The target was an N-acetyltransferase from Cohnella.

Target sequence: MPSIVLLDMSDPDIAEELWSLQHAAYREEAKLIGVPDLPPLKDTVKDLQTSRETFYGMIDASDGELTGALSTSSGSNGRIVICRVMVRPDRFRQRIGSRLLEHVLFHGQSPRQAKQSVYEVTAEARNIPAIRLYERYGFYRSETYHPLPGVAMIRFVRASSSTTSD

Starting minibinder: QSPQKRRFEYYAWRVRTIAEHGLPDEVRAVRNVLRPLKRLMRGNARILARLNRADRAIAAGEITAAEVQRRLDRIARLVP

Modelled complex:
């Protein structure tokens, strides 16, 4: 059974493994959307360790290896920003991204965060798998913006728990 | 290709990436990749012997991450 854990980014071995995962995942995204560079491909191990993000990692019980990760940070007004969603390319089609997202949305919250749980995330407009993932979990498109020529980013928002009473 | 080969190629790619970026403790980072790679290949004595030689050589300072990368590229052709 796989487990999702908070990653100790002060451990240089964990930080390097996450850094490797990030490069692998975002190289695949760059291919998918047809651009040569993405900002996460420029990160160093130190950049990840000092990012002030919280990293959740999925660990394969059979070999103890990191297979995917998701990071969050605090946004304005108590929002939780999902900053990175990363899956090892050799582990695609195992619902790792979905499981990481479910963990953050439904299982990893403090009582205070649960009461204020508005989540946001972005995806490039051509990243259809990510868009479908977020919409499946109740995220709606809030805005589109263009940080670079030829790159359209969609901001998604998931409102706090009003949908659970229906 | 086979699930074993795809997983081998992920680890080979990690070593290449370490070699290209020059991490602060490159030897430790490469050895951290070789460990799970040896577990993956534990049923293949020919490949495992090559992995063990590369691991000993980088630990001894005799080769670099770039040379480990080149050895892994050659070994990948032996993975069915």
């Amino acid at each position: 059974m796989p487990s999702i854990v908070l990653l100790d980014m002060s451990d240089p071995d964990i930080a390097e493994e996450l850094w490797s995962l990030q490069h692998a995942a975002y190289r695949e995204e760059a291919k998918l959307i047809g651009v040569p560079d993405l900002p996460p491909l420029k990160d160093t191990v130190k950049d990840l360790q000092t990012s002030r993000e919280t990293f959740y990692g999925m660990i394969d019980a059979s070999d103890g290896e990191l297979t995917g990760a998701l990071s969050t940070s605090s946004g304005s007004n108590g929002r939780i920003v999902i900053c990175r969603v990363m899956v090892r390319p050799d582990r695609f089609r195992q619902r790792i991204g979905s499981r990481l997202l479910e963990h953050v949305l439904f299982h990893g919250q403090s009582p205070r965060q649960a009461k204020q749980s508005v989540y946001e995330v972005t995806a490039e407009a051509r990243n259809i798998p990510a868009i479908r993932l977020y919409e499946r979990y109740g995220f709606y498109r809030s805005e589109t913006y263009h940080p670079l020529p030829g790159v359209a980013m969609i901001r998604f928002v998931r409102a706090s728990s009003s949908t659970t009473s229906d | 290709q086979s699930p074993q080969k795809r997983r081998f190629e992920y680890y080979a790619w990690r070593v290449r990436t370490i070699a290209e970026h020059g991490l602060p403790d490159e030897v430790r980072a490469v050895r951290n990749v070789l460990r799970p790679l040896k577990r993956l290949m534990r049923g293949n004595a020919r490949i495992l012997a090559r992995l063990n030689r590369a691991d000993r050589a980088i630990a001894a300072g005799e080769i670099t991450a770039a040379e480990v990368q080149r050895r892994l590229d050659r070994i990948a052709r032996l993975v069915p």

All structures and binding changes were predicted by computation, and none was measured.

With R to K at position 6, in the binder's first helix, the predicted complex seemed more loosely bound. R6 had rested against target D90, which lysine only grazed, so the substitute may have fitted that spot less well. The starting design remained the template, the best design so far and the basis for the next trial.

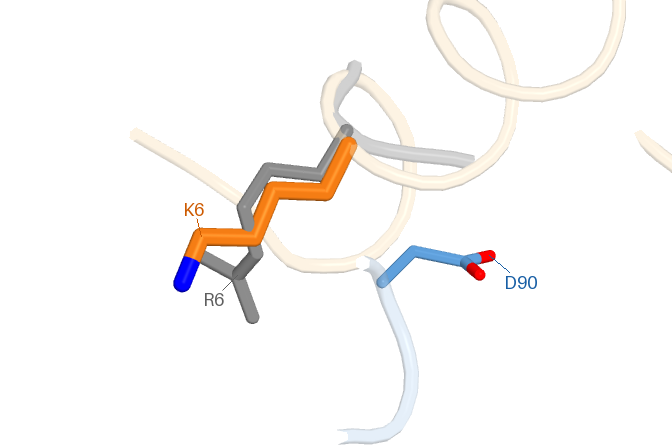
R to K at position 6 near target D90, with the old side chain in gray, the new one in orange and the target in blue. In every panel, a dashed line is a polar contact in that particular model; the description keeps to bonds found in a majority of the models.

Given R to T at position 7, the binder was predicted to bind more readily. R7 had formed a salt bridge with target D63, but close to the like charges of target R88 and R91. Threonine instead hydrogen-bonded to target D90. In this template, a neutral polar contact and less repulsion may have repaid the lost bridge. The mutation was carried forward.

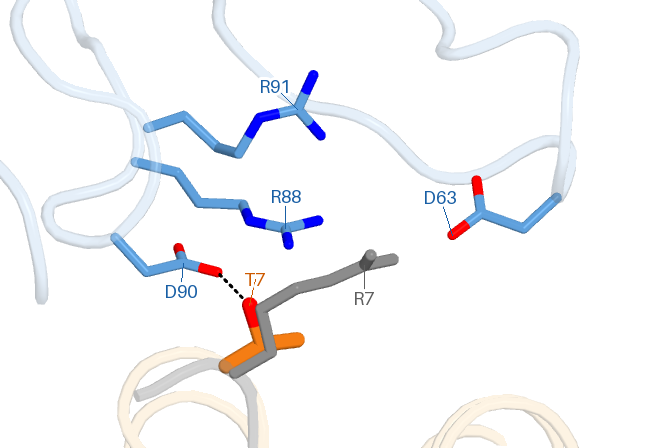
R to T at position 7, with target D63, R88, D90 and R91.

For L to K at position 23, in the loop after the first helix, the computed verdict was a greatly impaired binder. Leucine had lain against target W19, whereas lysine lay against target E16. Losing a hydrophobic partner for the tryptophan ring was the likely cost, and no salt bridge formed in return. The template kept L23.

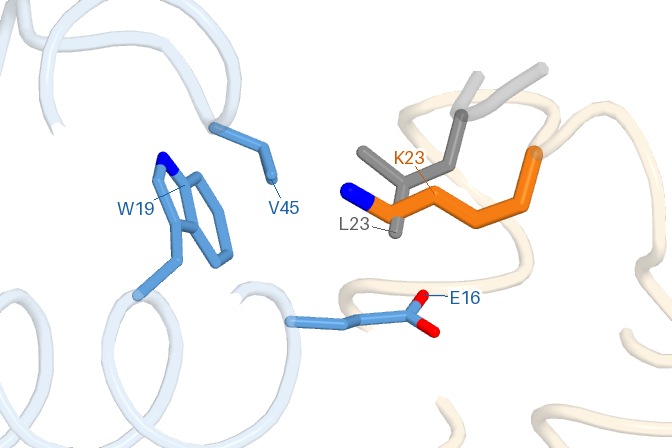
L to K at position 23, with target E16, W19 and V45.

What L to A at position 37 and R to E at position 53 together produced was tighter predicted binding. These positions, in the second and third helices, made no steady target contact before or after. Elsewhere, binder T17 gained contact with target H23, and binder Y11 exchanged a hydrogen bond to target R88 for contact with target E65. These shifts did not clearly explain the gain, and neither mutation could be credited alone. Both entered the template.

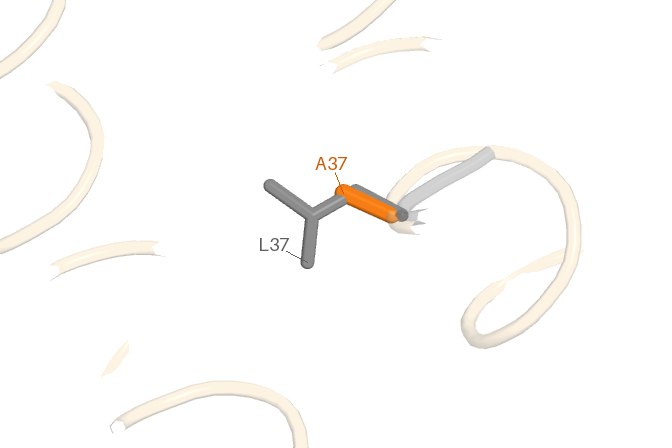
L to A at position 37, with no target residue close enough to draw.

Next to the template, the variant with A to K at position 29 was predicted to bind far worse. This second-helix alanine had sat against target E16. Lysine formed a salt bridge with target D13, but binder Y10 lost target P89 and D90, and binder W13 lost target A24. The long side chain may have pushed the binder out of its seat. A29 stayed.

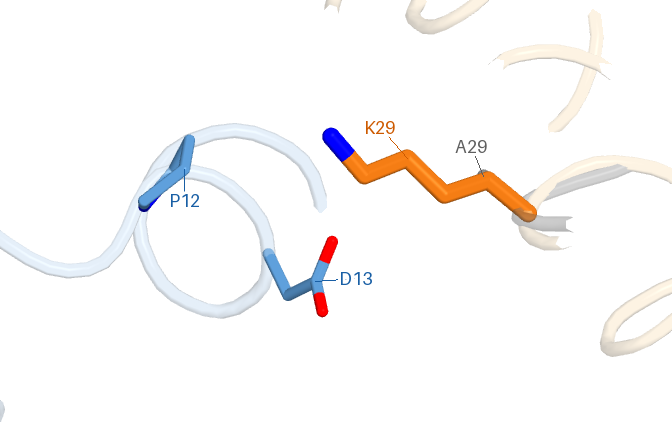
A to K at position 29, with target P12 and D13 and the old binder laid onto the new pose.

With R to M at position 6 and R to K at position 14, both in the first helix, the modelled complex seemed more loosely bound. Methionine made fuller contact with target D90. K14 still touched target S20 but lacked arginine's salt bridge to target E16, which paired with binder R28 instead. The lost bridge was a plausible cause, though the trial did not separate the mutations. Neither was kept.

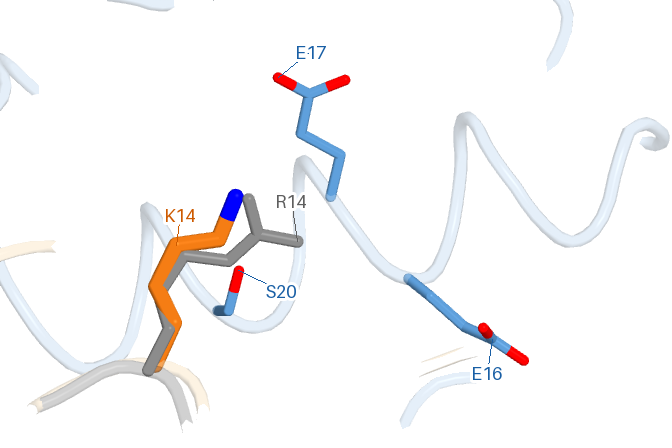
R to K at position 14, with target E16, E17 and S20.

Carrying N to K at position 32, in the second helix, the binder was expected to bind much less readily. A hydrogen bond to target D13 became a salt bridge, while binder Y11 lost target E65 and binder A29 lost target E16. A short amide apparently suited this spot better than a long cation, despite the acidic partner. The template retained N32.

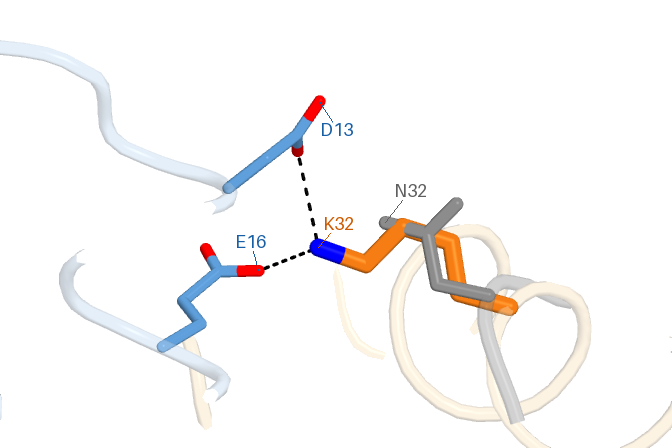
N to K at position 32, with target D13 and E16.

The variant with R to G at position 14 came out as an impaired binder in the prediction. Glycine gave up both the salt bridge to target E16 and the contact with target S20, and it also tends to destabilize helices. Binder R28 again paired with target E16, evidently without making up the difference. R14 was retained.

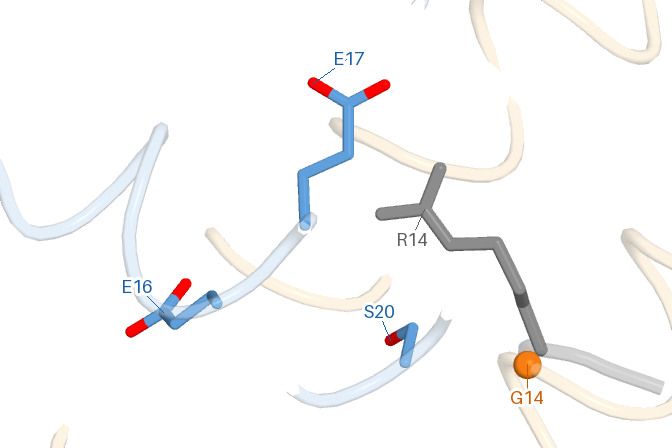
R to G at position 14, with target E16, E17 and S20.

What Y to T at position 10 produced was much weaker computed binding. The first-helix tyrosine had lain across target loop residues R88, P89 and D90. Threonine hydrogen-bonded to target D90 but no longer reached P89, and binder R14 switched its salt bridge from target E16 to E65. A new hydrogen bond seemed a poor exchange for the ring's broad surface, and the mutation was dropped.

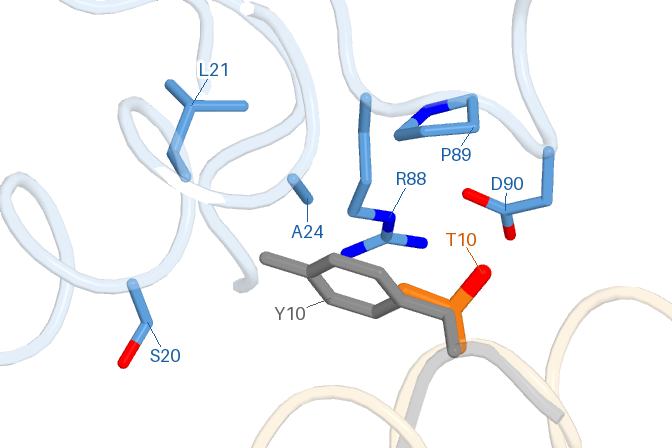
Y to T at position 10, with target A24, R88, P89 and D90 among the residues drawn.

Compared with the template, the variant with W to F at position 13 was predicted to bind better. Both rings reached from the first helix to target H23, A24 and R27. Binder R14 gained a salt bridge to target E65 as binder Y11 let go of that residue. The smaller ring may have settled more easily against the target helix, although its unchanged partners left the reason uncertain. F13 joined the template.

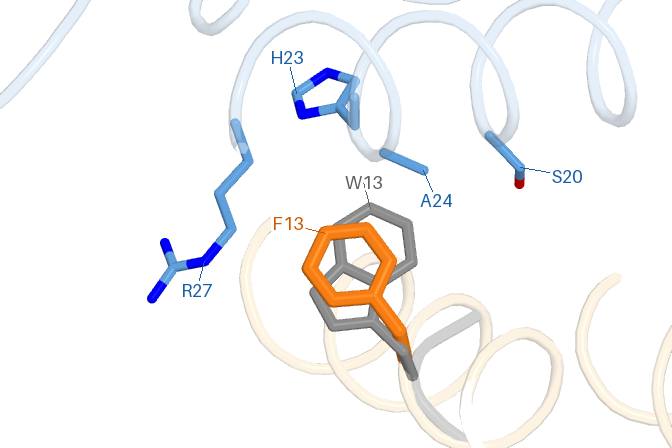
W to F at position 13, with target S20, H23, A24 and R27.

With R to Q at position 6, the predicted complex seemed about as tightly bound. Arginine only brushed target D90 in this template, and glutamine did the same, suggesting that a positive charge here now contributed little. The template was unchanged.

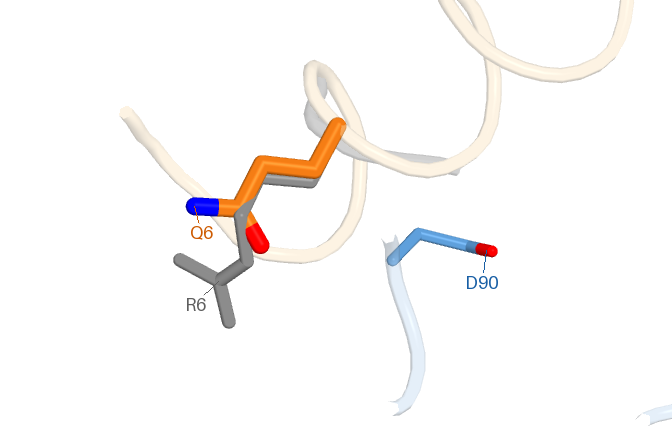
R to Q at position 6, with target D90.

After R to Q at position 39, in the second helix, the binder was expected to bind much as before. Arginine had only skimmed target D63 and E65. Glutamine leaned on target D63 and hydrogen-bonded to the backbone of target S62, contacts that perhaps offered little advantage over water. R39 stayed.

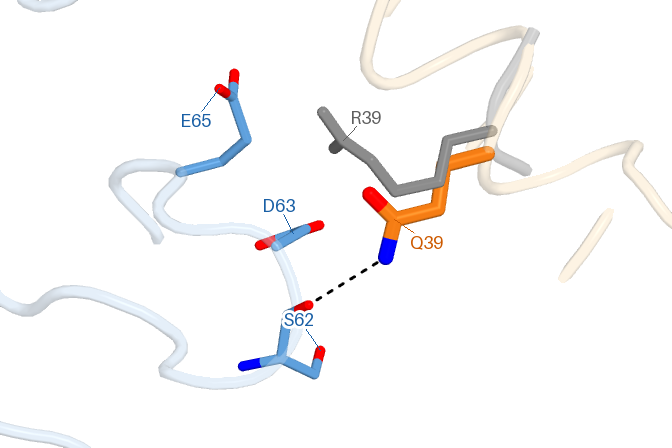
R to Q at position 39, with target S62, D63 and E65.

For R to K at position 28 together with A to E at position 29, the predicted verdict was an impaired binder. K28 preserved the salt bridge to target D13. E29 still touched target E16 but brought a negative charge close to both of those acids. Repulsion was the likelier explanation, though neither mutation was tested alone. Both were discarded.

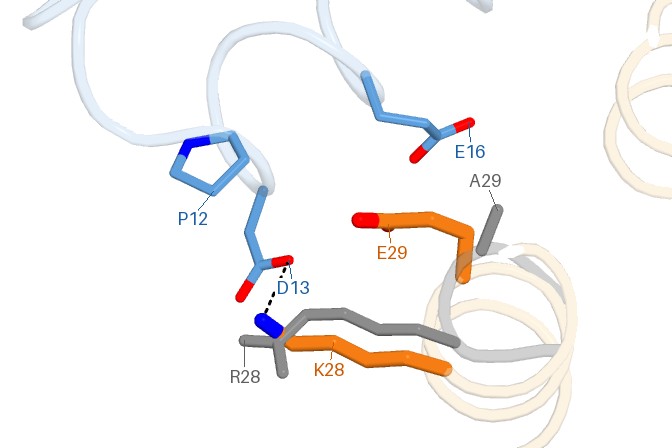
R to K at position 28 and A to E at position 29, with target P12, D13 and E16.

What Y to R at position 10 produced was far weaker predicted binding. Tyrosine had contacted target A24, R88 and D90, but the variant could not be placed reliably on the target, so its contacts were unknown. As with threonine, losing the ring may have been the problem, possibly compounded by a positive charge near target R88. The template kept Y10.

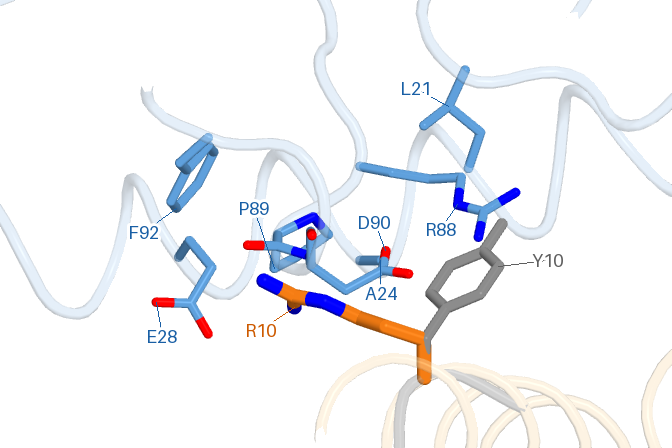
Y to R at position 10, with the variant laid onto the earlier design's pose near target A24, R88, P89 and D90.

Next to the template, the variant with T to R at position 7 was predicted to bind about equally well. This reversal traded the hydrogen bond to target D90 for the original salt bridge to target D63, again near target R88 and R91. Attraction and repulsion may have roughly balanced, and threonine's earlier advantage apparently depended on the surrounding sequence. T7 remained.

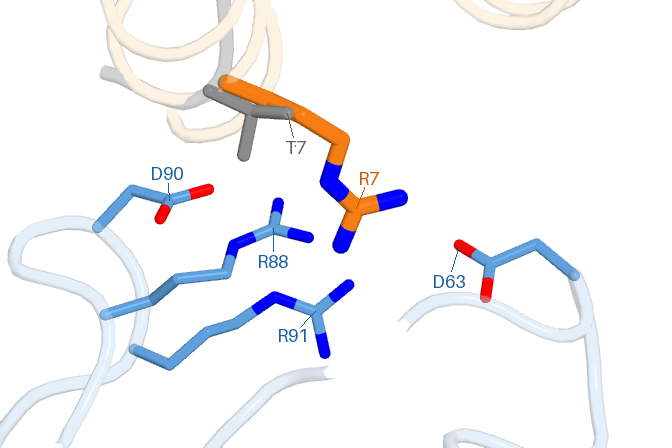
T to R at position 7, with target D63, R88, D90 and R91.

The best design overall combined R to T at position 7, W to F at position 13, L to A at position 37 and R to E at position 53. It was predicted to bind far better than the start, with a confidently modelled interface.

Final sequence: QSPQKRTFEYYAFRVRTIAEHGLPDEVRAVRNVLRPAKRLMRGNARILARLNEADRAIAAGEITAAEVQRRLDRIARLVP

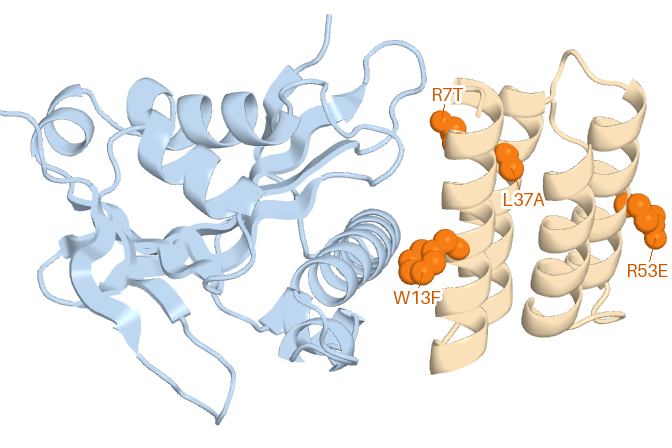
The final complex, with the target in pale blue, the binder in pale orange and side chains that differ from the start as orange spheres.

The predictions favored a first helix with two aromatic anchors: tyrosine at position 10 against target A24, R88 and D90, and phenylalanine rather than tryptophan at 13 against target H23, A24 and R27. They also favored arginine at 14, bridging target E16 and E65, and a hydrophobic leucine at 23 on target W19, which binder T17 and H21, both untested, also touched. Facing target D13 and E16, the preferred second helix had a positive residue at 28, a small alanine at 29 and a short hydrogen-bonding asparagine at 32. Threonine at 7 helped in only one background, A37 and E53 helped as a pair for unclear reasons, and positions 6 and 39 tolerated glutamine.

The predictions disfavored removing the ring at position 10, stripping the side chain from 14, or putting a larger charged residue of either sign at 29. Although the site was rich in acids, lysine at binder position 23, 29 or 32 sharply weakened computed binding, even where it formed a new salt bridge.